# Minibinder design against a Myxococcota thioredoxin domain-containing protein

The target is a thioredoxin domain-containing protein from Myxococcota.

Target sequence: MLAASLLALPLGACGGGAESGRGAALGESTRAPDSRPLELALRRPNGAWIHLGDLRGKPVLLFLFATWDGVSQAALRPTNRFARAHGDEVHVIGVAAQPDAPQLLDPYERALQPLFPMAYDPARDVHRGASVLGELEAVPLYVMIDARGFEVDRHVGFPNTSTLENLLRRALRRGGGREDAPTRPLLGGD

Starting binder: DDQYESFDEFIKENKGEEYTFSAKTKDKWHSYTIKDGKIYADYKGKTYEFDTFKEFYKFLKKIK

Here is the predicted structure of the unmutated complex.
């Protein structure tokens, strides 16, 4: 149905705008003092489990999508490009946020051959907005998690050419703070 | 804040194609159309249009 549309969508890079940061957002993007590292169990179509807790030590980019969603399908191209470029420094995982993912995700993954694993939440808490990811405003949605397991930022919708790279840079800065953060902030903030 | 900016760029720059994306009201996904630089939502027999995702989402929260 939308094959021609796929070819046009990767050209979103043509118009790409730089995202601007706001000082208030930077200063207040940290979670509340009692926040905990994200825990979530995801199931692969082949029956294997991915536990976010087992991925510490490396950032994780979650690509939340739905199999019927046109913008989600279009976003596979920039997400594949990102996974190809950065797979050594970030785990990329697609998460089908739909109740029928157990039936639909395997044929979807086989047909589209993404460069990253796809999974779903069999408890359907991601779908319901009851998971550690909270409510999803739309799909596609990207959630960047640092090496310590904390969400550092998220992005709603189709990404421009710099979107995913900027998320990764932010995660690498924050995740590095644990082992060798220079003087910057023992009291948090970075 | 800036989490919508590149989606808004995609919406504005997409002039020749029609796309659908999904957003939830309560526990149900609904599809909304992107065409000619705008988001369209059908609600109670009327079609509403929005220039940005933020305006669209504000509307969506109102009708929940």
């Amino acid at each position: 149905m939308l094959a021609a549309s796929l070819l046009a969508l990767p050209l979103g890079a043509c118009g790409g705008g730089a995202e601007s940061g706001r000082g208030a957002a930077l200063g207040e993007s940290t979670r509340a003092p009692d926040s905990r590292p994200l825990e979530l169990a995801l199931r692969r179509p082949n029956g294997a489990w991915i536990h976010l807790g087992d991925l510490r030590g490396k950032p994780v980019l979650l690509f939340l999508f739905a199999t019927w969603d046109g913008v989600s399908q279009a976003a596979l191209r920039p997400t594949n490009r990102f996974a190809r470029a950065h797979g050594d420094e970030v785990h990329v995982i697609g998460v089908a946020a739909q109740p029928d993912a157990p039936q639909l995700l395997d044929p979807y993954e086989r047909a589209l051959q993404p460069l990253f694993p796809m999974a779903y939440d069999p408890a359907r808490d991601v779908h319901r907005g009851a998971s550690v990811l909270g409510e999803l405003e739309a799909v596609p949605l990207y959630v960047m998690i640092d090496a310590r397991g904390f969400e550092v930022d998220r992005h709603v919708g189709f990404p421009n050419t710099s979107t995913l790279e900027n998320l990764l840079r932010r995660a690498l800065r924050r995740g590095g703070g644990r082992e060798d953060a220079p003087t910057r902030p023992l009291l948090g903030g970075d | 804040d800036d989490q919508y900016e590149s989606f808004d760029e995609f919406i504005k720059e997409n002039k020749g194609e029609e796309y659908t994306f999904s957003a939830k009201t309560k526990d149900k996904w609904h599809s909304y159309t992107i065409k000619d630089g705008k988001i369209y939502a059908d609600y109670k027999g009327k079609t509403y249009e929005f220039d940005t995702f933020k305006e669209f989402y504000k509307f969506l929260k109102k009708i929940k």

Every structure and effect described here is predicted, and none rests on a binding measurement.

Variant 1. Here is how S22V fares: it is predicted to bind far worse than its parent, the starting binder. Ser22, in the binder's first strand, hydrogen bonds to target Trp68 and Asp69, while its backbone bonds to Asp69 and Val139. With valine there, no reliable pose emerges. A branched side chain may crowd a spot where the two backbones need to meet closely. The swap is dropped.

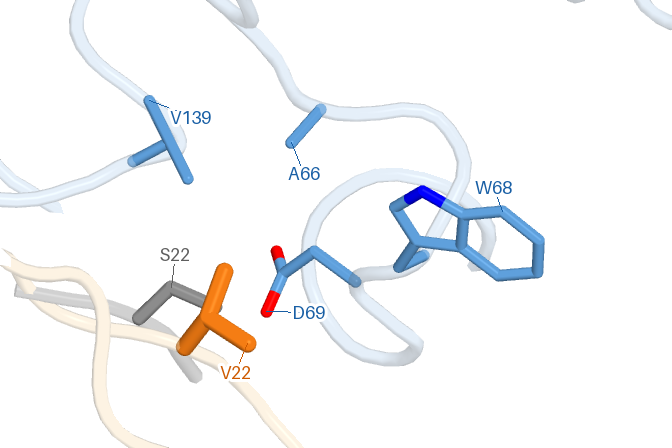
S22V beside target Trp68, Asp69 and Val139, with the old side chain in gray, the new one in orange and target residues in blue. Only one of the repeated predictions is pictured each time, with dashes for its possible hydrogen bonds; the discussion ignores those that don't recur across predictions.

Variant 2. If we introduce Y19S and A23V, we see much looser predicted binding. Both sit in the first strand, where Tyr19 rests against target Val71 and Ala23 against Ala138. Serine offers little nonpolar surface and valine needs more room than alanine, so either could explain why the complex becomes uncertain. Neither is kept.

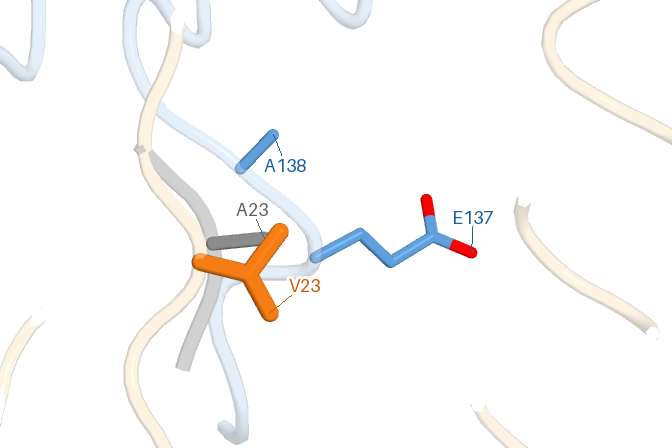
A23V laid onto the parent's pose, near target Glu137 and Ala138.

Variant 3. F21L versus the parent: the variant binds more weakly in the prediction. Phe21 extends from the first strand to touch target Val71 and Ala138. Leucine is also hydrophobic, but may be too small to cover both. Its placement is uncertain, and Phe21 stays.

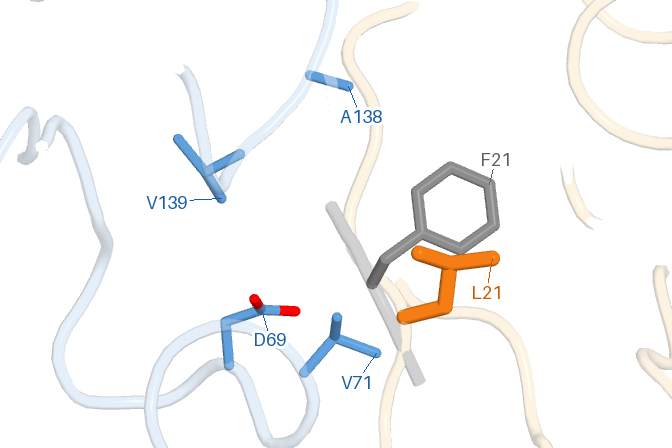
F21L among target Asp69, Val71, Ala138 and Val139.

Variant 4. With E13T and W29Y, the binder is expected to hold the target less well. Glu13, in the first helix, has no lasting target contact. Trp29, in the second strand, lies against target Trp68, Ala138 and Val139 and hydrogen bonds to His127 and the Ala97 backbone. Tyrosine's smaller ring may not reproduce that fit, but the variant has no dependable pose and the threonine could also contribute. Both swaps are dropped.

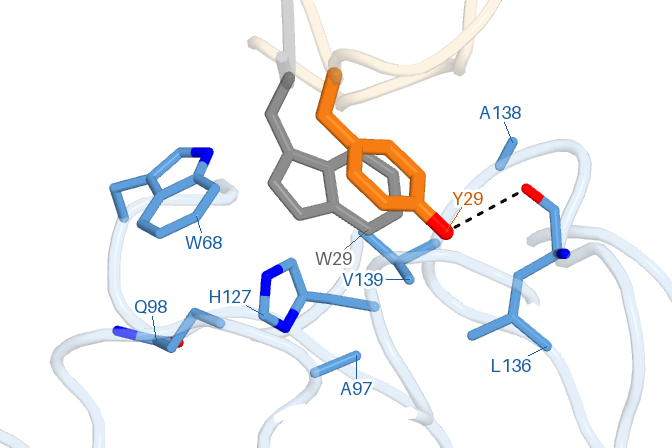
W29Y with target Trp68, Ala97, His127, Ala138 and Val139.

Variant 5. Introducing E9N and F21R gives far looser computed binding. Glu9, in the first helix, hydrogen bonds to target Asn160, which the shorter asparagine may not reach. Arginine at position 21 brings a charge to the nonpolar contact with Val71 and Ala138. Either could account for the failure to settle on the target, and the parent is unchanged.

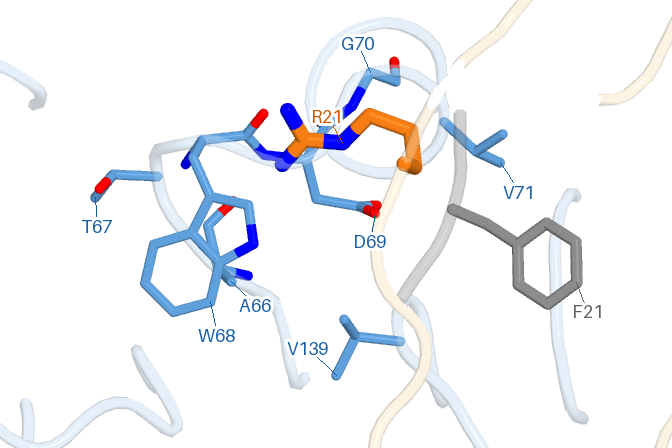
F21R laid onto the parent's pose, near target Trp68, Asp69, Val71 and Val139.

Variant 6. Set against the parent, E13I is predicted to bind more weakly. No trustworthy pose results, and the contacts do not explain why, since Glu13 makes no consistent contact with the target. The loss does suggest caution in blaming variant 4 on W29Y alone. Glu13 stays.

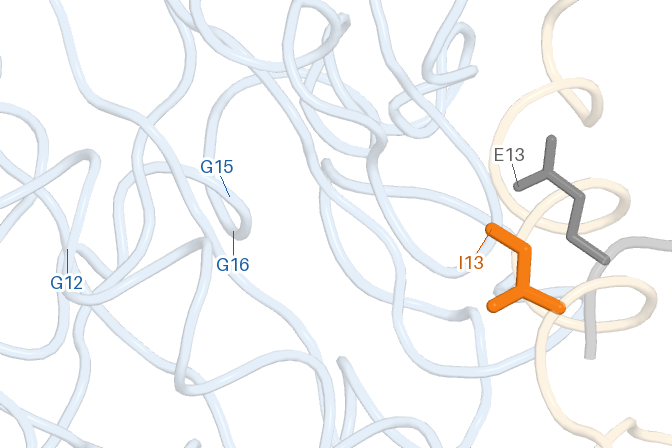
E13I with target Gly12, Gly15 and Gly16.

Variant 7. The prediction for D1E is that it binds the target better. The swap lengthens the acidic side chain at the binder's N-terminus by one methylene. Neither Asp1 nor Glu1 holds a steady target contact at this stage, so no direct interaction explains the gain, although the binder's pose shifts. This variant becomes the parent.

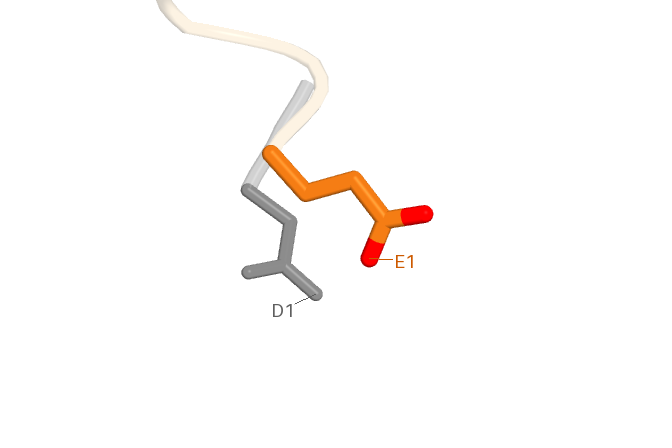
D1E with the old binder laid onto the new pose and no target residue near enough to draw.

Variant 8. If we introduce S6A, the modelled binding tightens. In the parent, Ser6 of the first helix sits against target Pro159 and Asn160 and hydrogen bonds to Asn160 and Thr163. Alanine keeps the packing and gives up the hydrogen bonds. Those bonds may barely repay the cost of stripping water from a hydroxyl, whereas a methyl group suits both the neighboring proline and the binder's own helix. Ala6 is carried forward with Glu1.

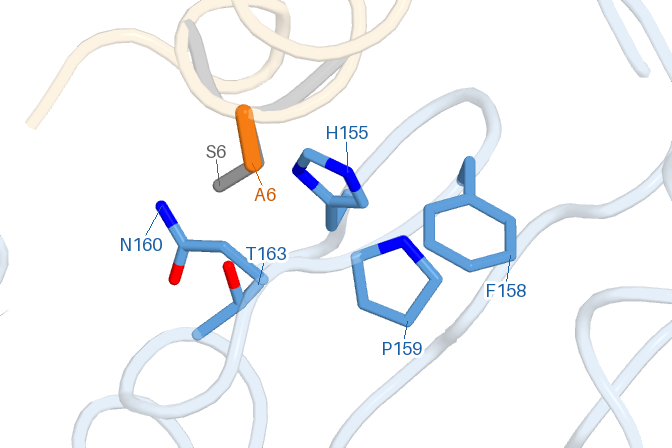
S6A with the old binder laid onto the new pose, near target Pro159, Asn160 and Thr163.

Variant 9. E5Q with F10P, compared with the parent, binds far more weakly in the prediction. Both are in the first helix, where Glu5 has no regular target partner and Phe10 leans on target Phe158. Proline removes that aromatic contact and lacks the backbone NH a helix needs. It is the likelier cause of the unresolved pose, though it is not tested alone. Neither swap is kept.

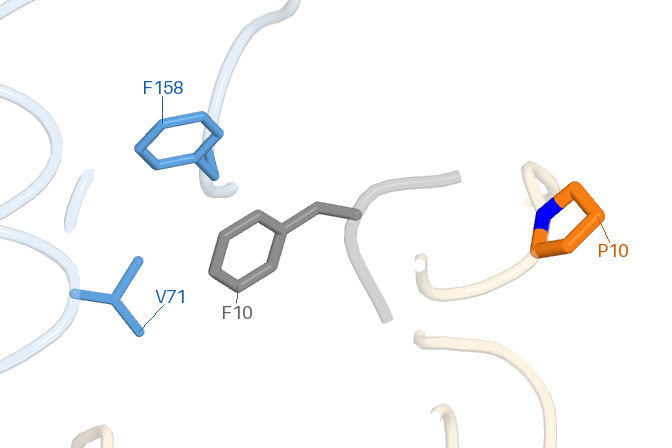
F10P laid onto the parent's pose, near target Val71 and Phe158.

Variant 10. The variant carrying F7I and F10Y is predicted to bind far worse. Phe7, in the first helix, lies across target Val156, Gly157 and Phe158 and makes a backbone hydrogen bond with Phe158. Isoleucine replaces its flat ring with a branched chain, while Tyr10 adds a hydroxyl to the other ring that meets Phe158. The binder cannot be placed with confidence, and the two effects cannot be separated. Both phenylalanines stay.

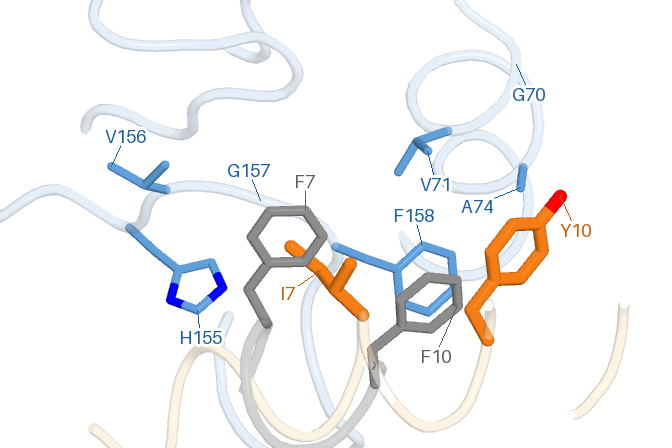
F7I and F10Y near target Val71, Val156, Gly157 and Phe158.

Variant 11. Introducing Y19F loosens predicted binding sharply, leaving no convincing pose. The swap removes only a hydroxyl, and Tyr19's contact with target Val71 is packing, which phenylalanine should also manage. The contacts therefore do not account for so large a loss. Tyr19 stays.

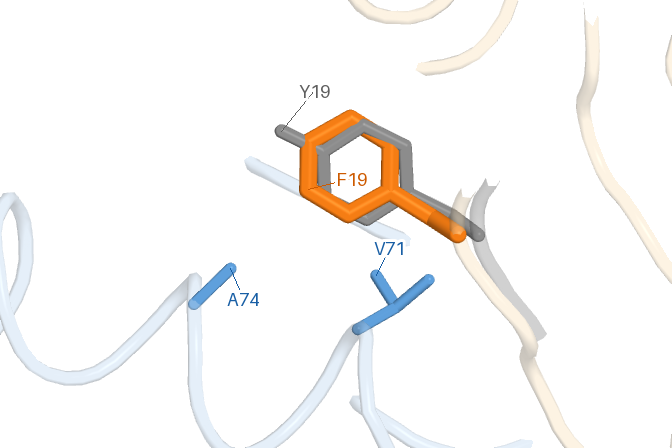
Y19F beside target Val71 and Ala74.

Variant 12. F7L versus the parent: the variant's computed binding is far weaker. Here position 7 changes alone, and that is enough to lose a well-defined complex. Hydrophobicity by itself seems insufficient over target Val156, Gly157 and Phe158, perhaps because glycine leaves a flat stretch of backbone that a phenyl ring covers better. The swap is dropped.

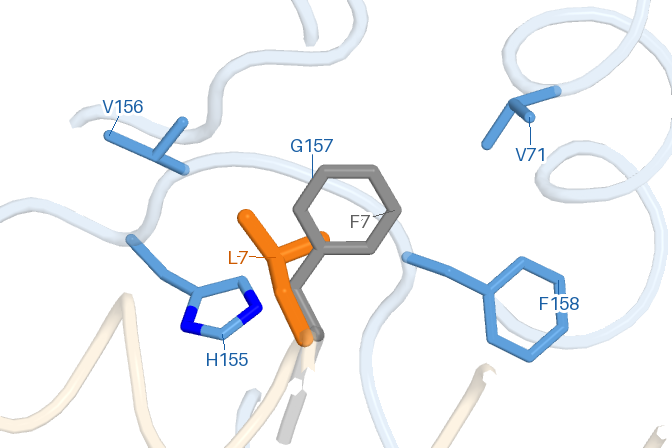
F7L laid onto the parent's pose, near target Val156, Gly157 and Phe158.

Variant 13. With Q3I and F7Y, the binder is expected to bind far worse. Gln3, in the N-terminal loop, rests on target Arg154 and uses its backbone to hydrogen bond with His155 and Val156. Isoleucine could disturb that arrangement, and the hydroxyl of Tyr7 may find no room or partner at the Phe7 site. With no secure pose and two swaps, the cause remains open. The parent stands.

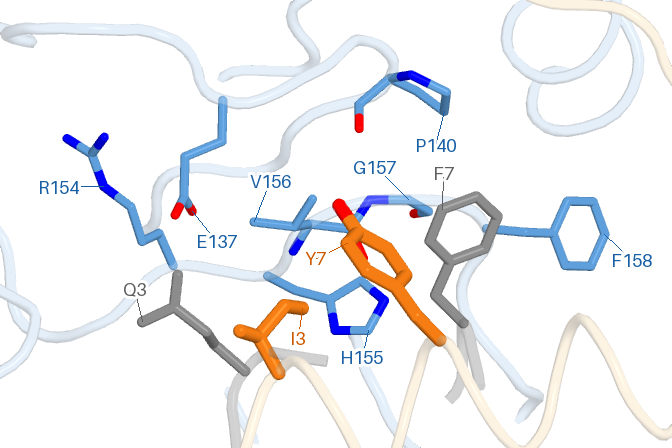
F7Y and Q3I laid onto the parent's pose, along target Arg154 to Phe158.

Variant 14. If we introduce S22G and K24N, we see tighter predicted binding. Gly22 gives up serine's side-chain hydrogen bonds to target Trp68 and Asp69 but keeps the backbone bonds to Asp69 and Val139. Further along the first strand, Lys24 bonds to the target's His127 backbone, whereas Asn24 bonds to the Leu136 backbone and pairs its own backbone with Glu137. Nearby, binder Asp27 now touches Arg128, Trp29 trades its bond to the Ala97 backbone for one to the His127 backbone, and Ala23 loses contact with Ala138. The shorter side chains may let the strand pair further along the target loop, which would also fit the poor result with Val22. Neither swap can be credited alone, and both enter the parent.

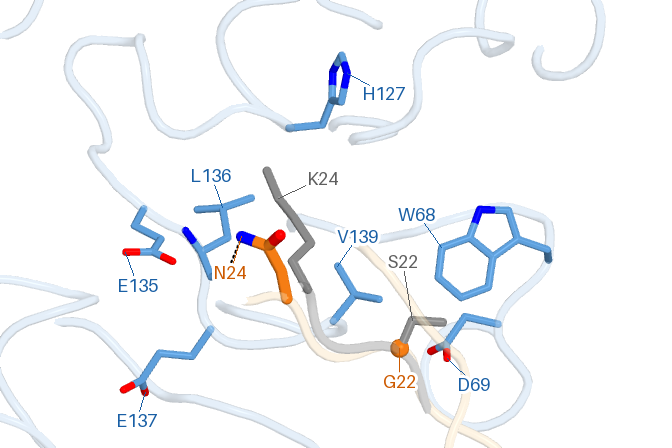
S22G and K24N with the old binder laid onto the new pose, near target Trp68, Asp69, His127, Leu136, Glu137 and Val139.

Variant 15. Q3D with N24K, set against the new parent, is predicted to bind far more weakly. Restoring lysine probably forfeits Asn24's bonds to target Leu136 and Glu137. Asp3 could attract target Arg154, but is shorter than glutamine and may unsettle the backbone bonds to His155 and Val156. No clear pose is available to distinguish these explanations, and both swaps are dropped.

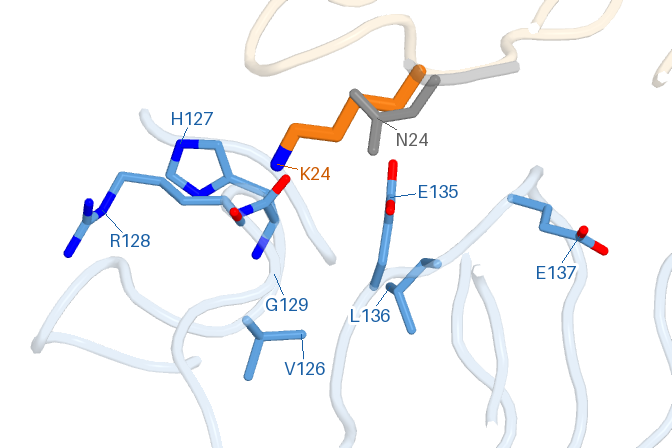
N24K laid onto the parent's pose, near target His127, Arg128, Leu136 and Glu137.

Variant 16. The prediction for Y19L is that it binds about as well as the parent. Leucine rests against target Val71 just as tyrosine does, so this contact apparently needs neither a ring nor a hydroxyl. That leaves the loss with Y19F, made in an earlier parent, unexplained. With no gain, Tyr19 stays.

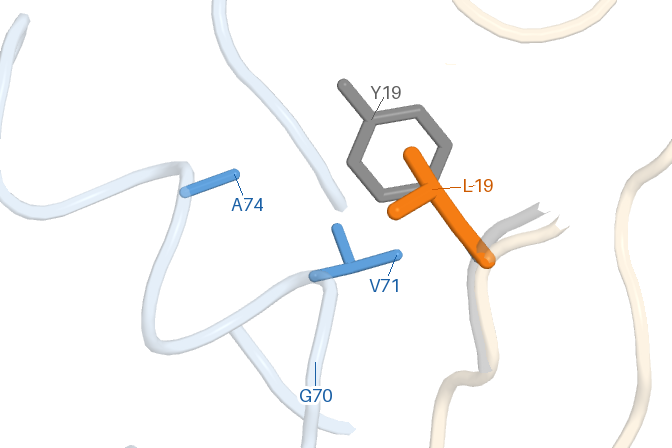
Y19L beside target Gly70, Val71 and Ala74.

The best design overall is variant 14, which carries D1E, S6A, S22G and K24N. It is predicted to bind far better than the starting binder, with a confidently modelled interface. In this complex Glu1 forms a salt bridge with target Arg170, a contact not established when the swap first appears.

Final binder: EDQYEAFDEFIKENKGEEYTFGANTKDKWHSYTIKDGKIYADYKGKTYEFDTFKEFYKFLKKIK

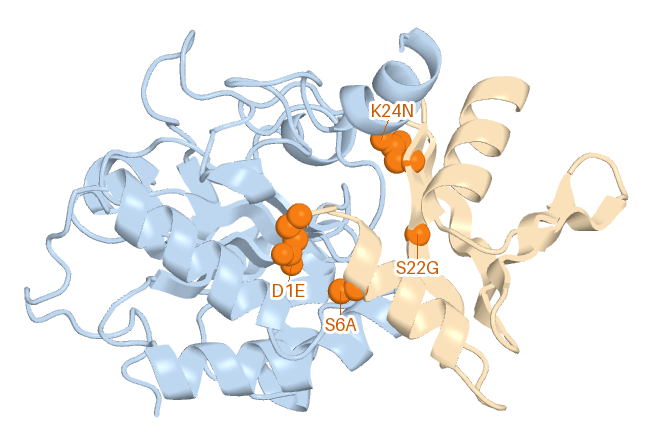
The whole final complex, with the target in pale blue, the binder in pale orange and the side chains that differ from the start as orange spheres.

The predictions favor a binder that combines backbone pairing with closely fitted aromatic side chains. Along the first strand, Thr20 pairs with target Gly70 and Val71, Gly22 bonds to Asp69 and Val139, and Asn24 to Leu136 and Glu137. Glycine at 22 and asparagine at 24 are favored as a pair. At the N-terminus, the Gln3 backbone holds target His155 and Val156, and the longer acid is preferred at position 1.

The clearest side-chain preferences are for phenylalanine at 7, over target Val156 to Phe158, and at 21, against Val71 and Ala138. Leucine is predicted to fall short at both. Position 6 favors a small nonpolar group beside target Pro159, and position 19 accepts tyrosine or leucine. Phe10 on target Phe158, Trp29 on Leu136, Ala138 and Val139, and Glu9 at Asn160 are worth keeping, though each is changed only alongside another swap. Binder Tyr4, Phe53 and Tyr57 gather around target Glu137 and remain untested.

The predictions argue against valine at 22, phenylalanine at 19 and isoleucine at 13. On the weaker evidence of paired swaps, they also disfavor proline in the first helix, a charge at 21 and replacing Gln3.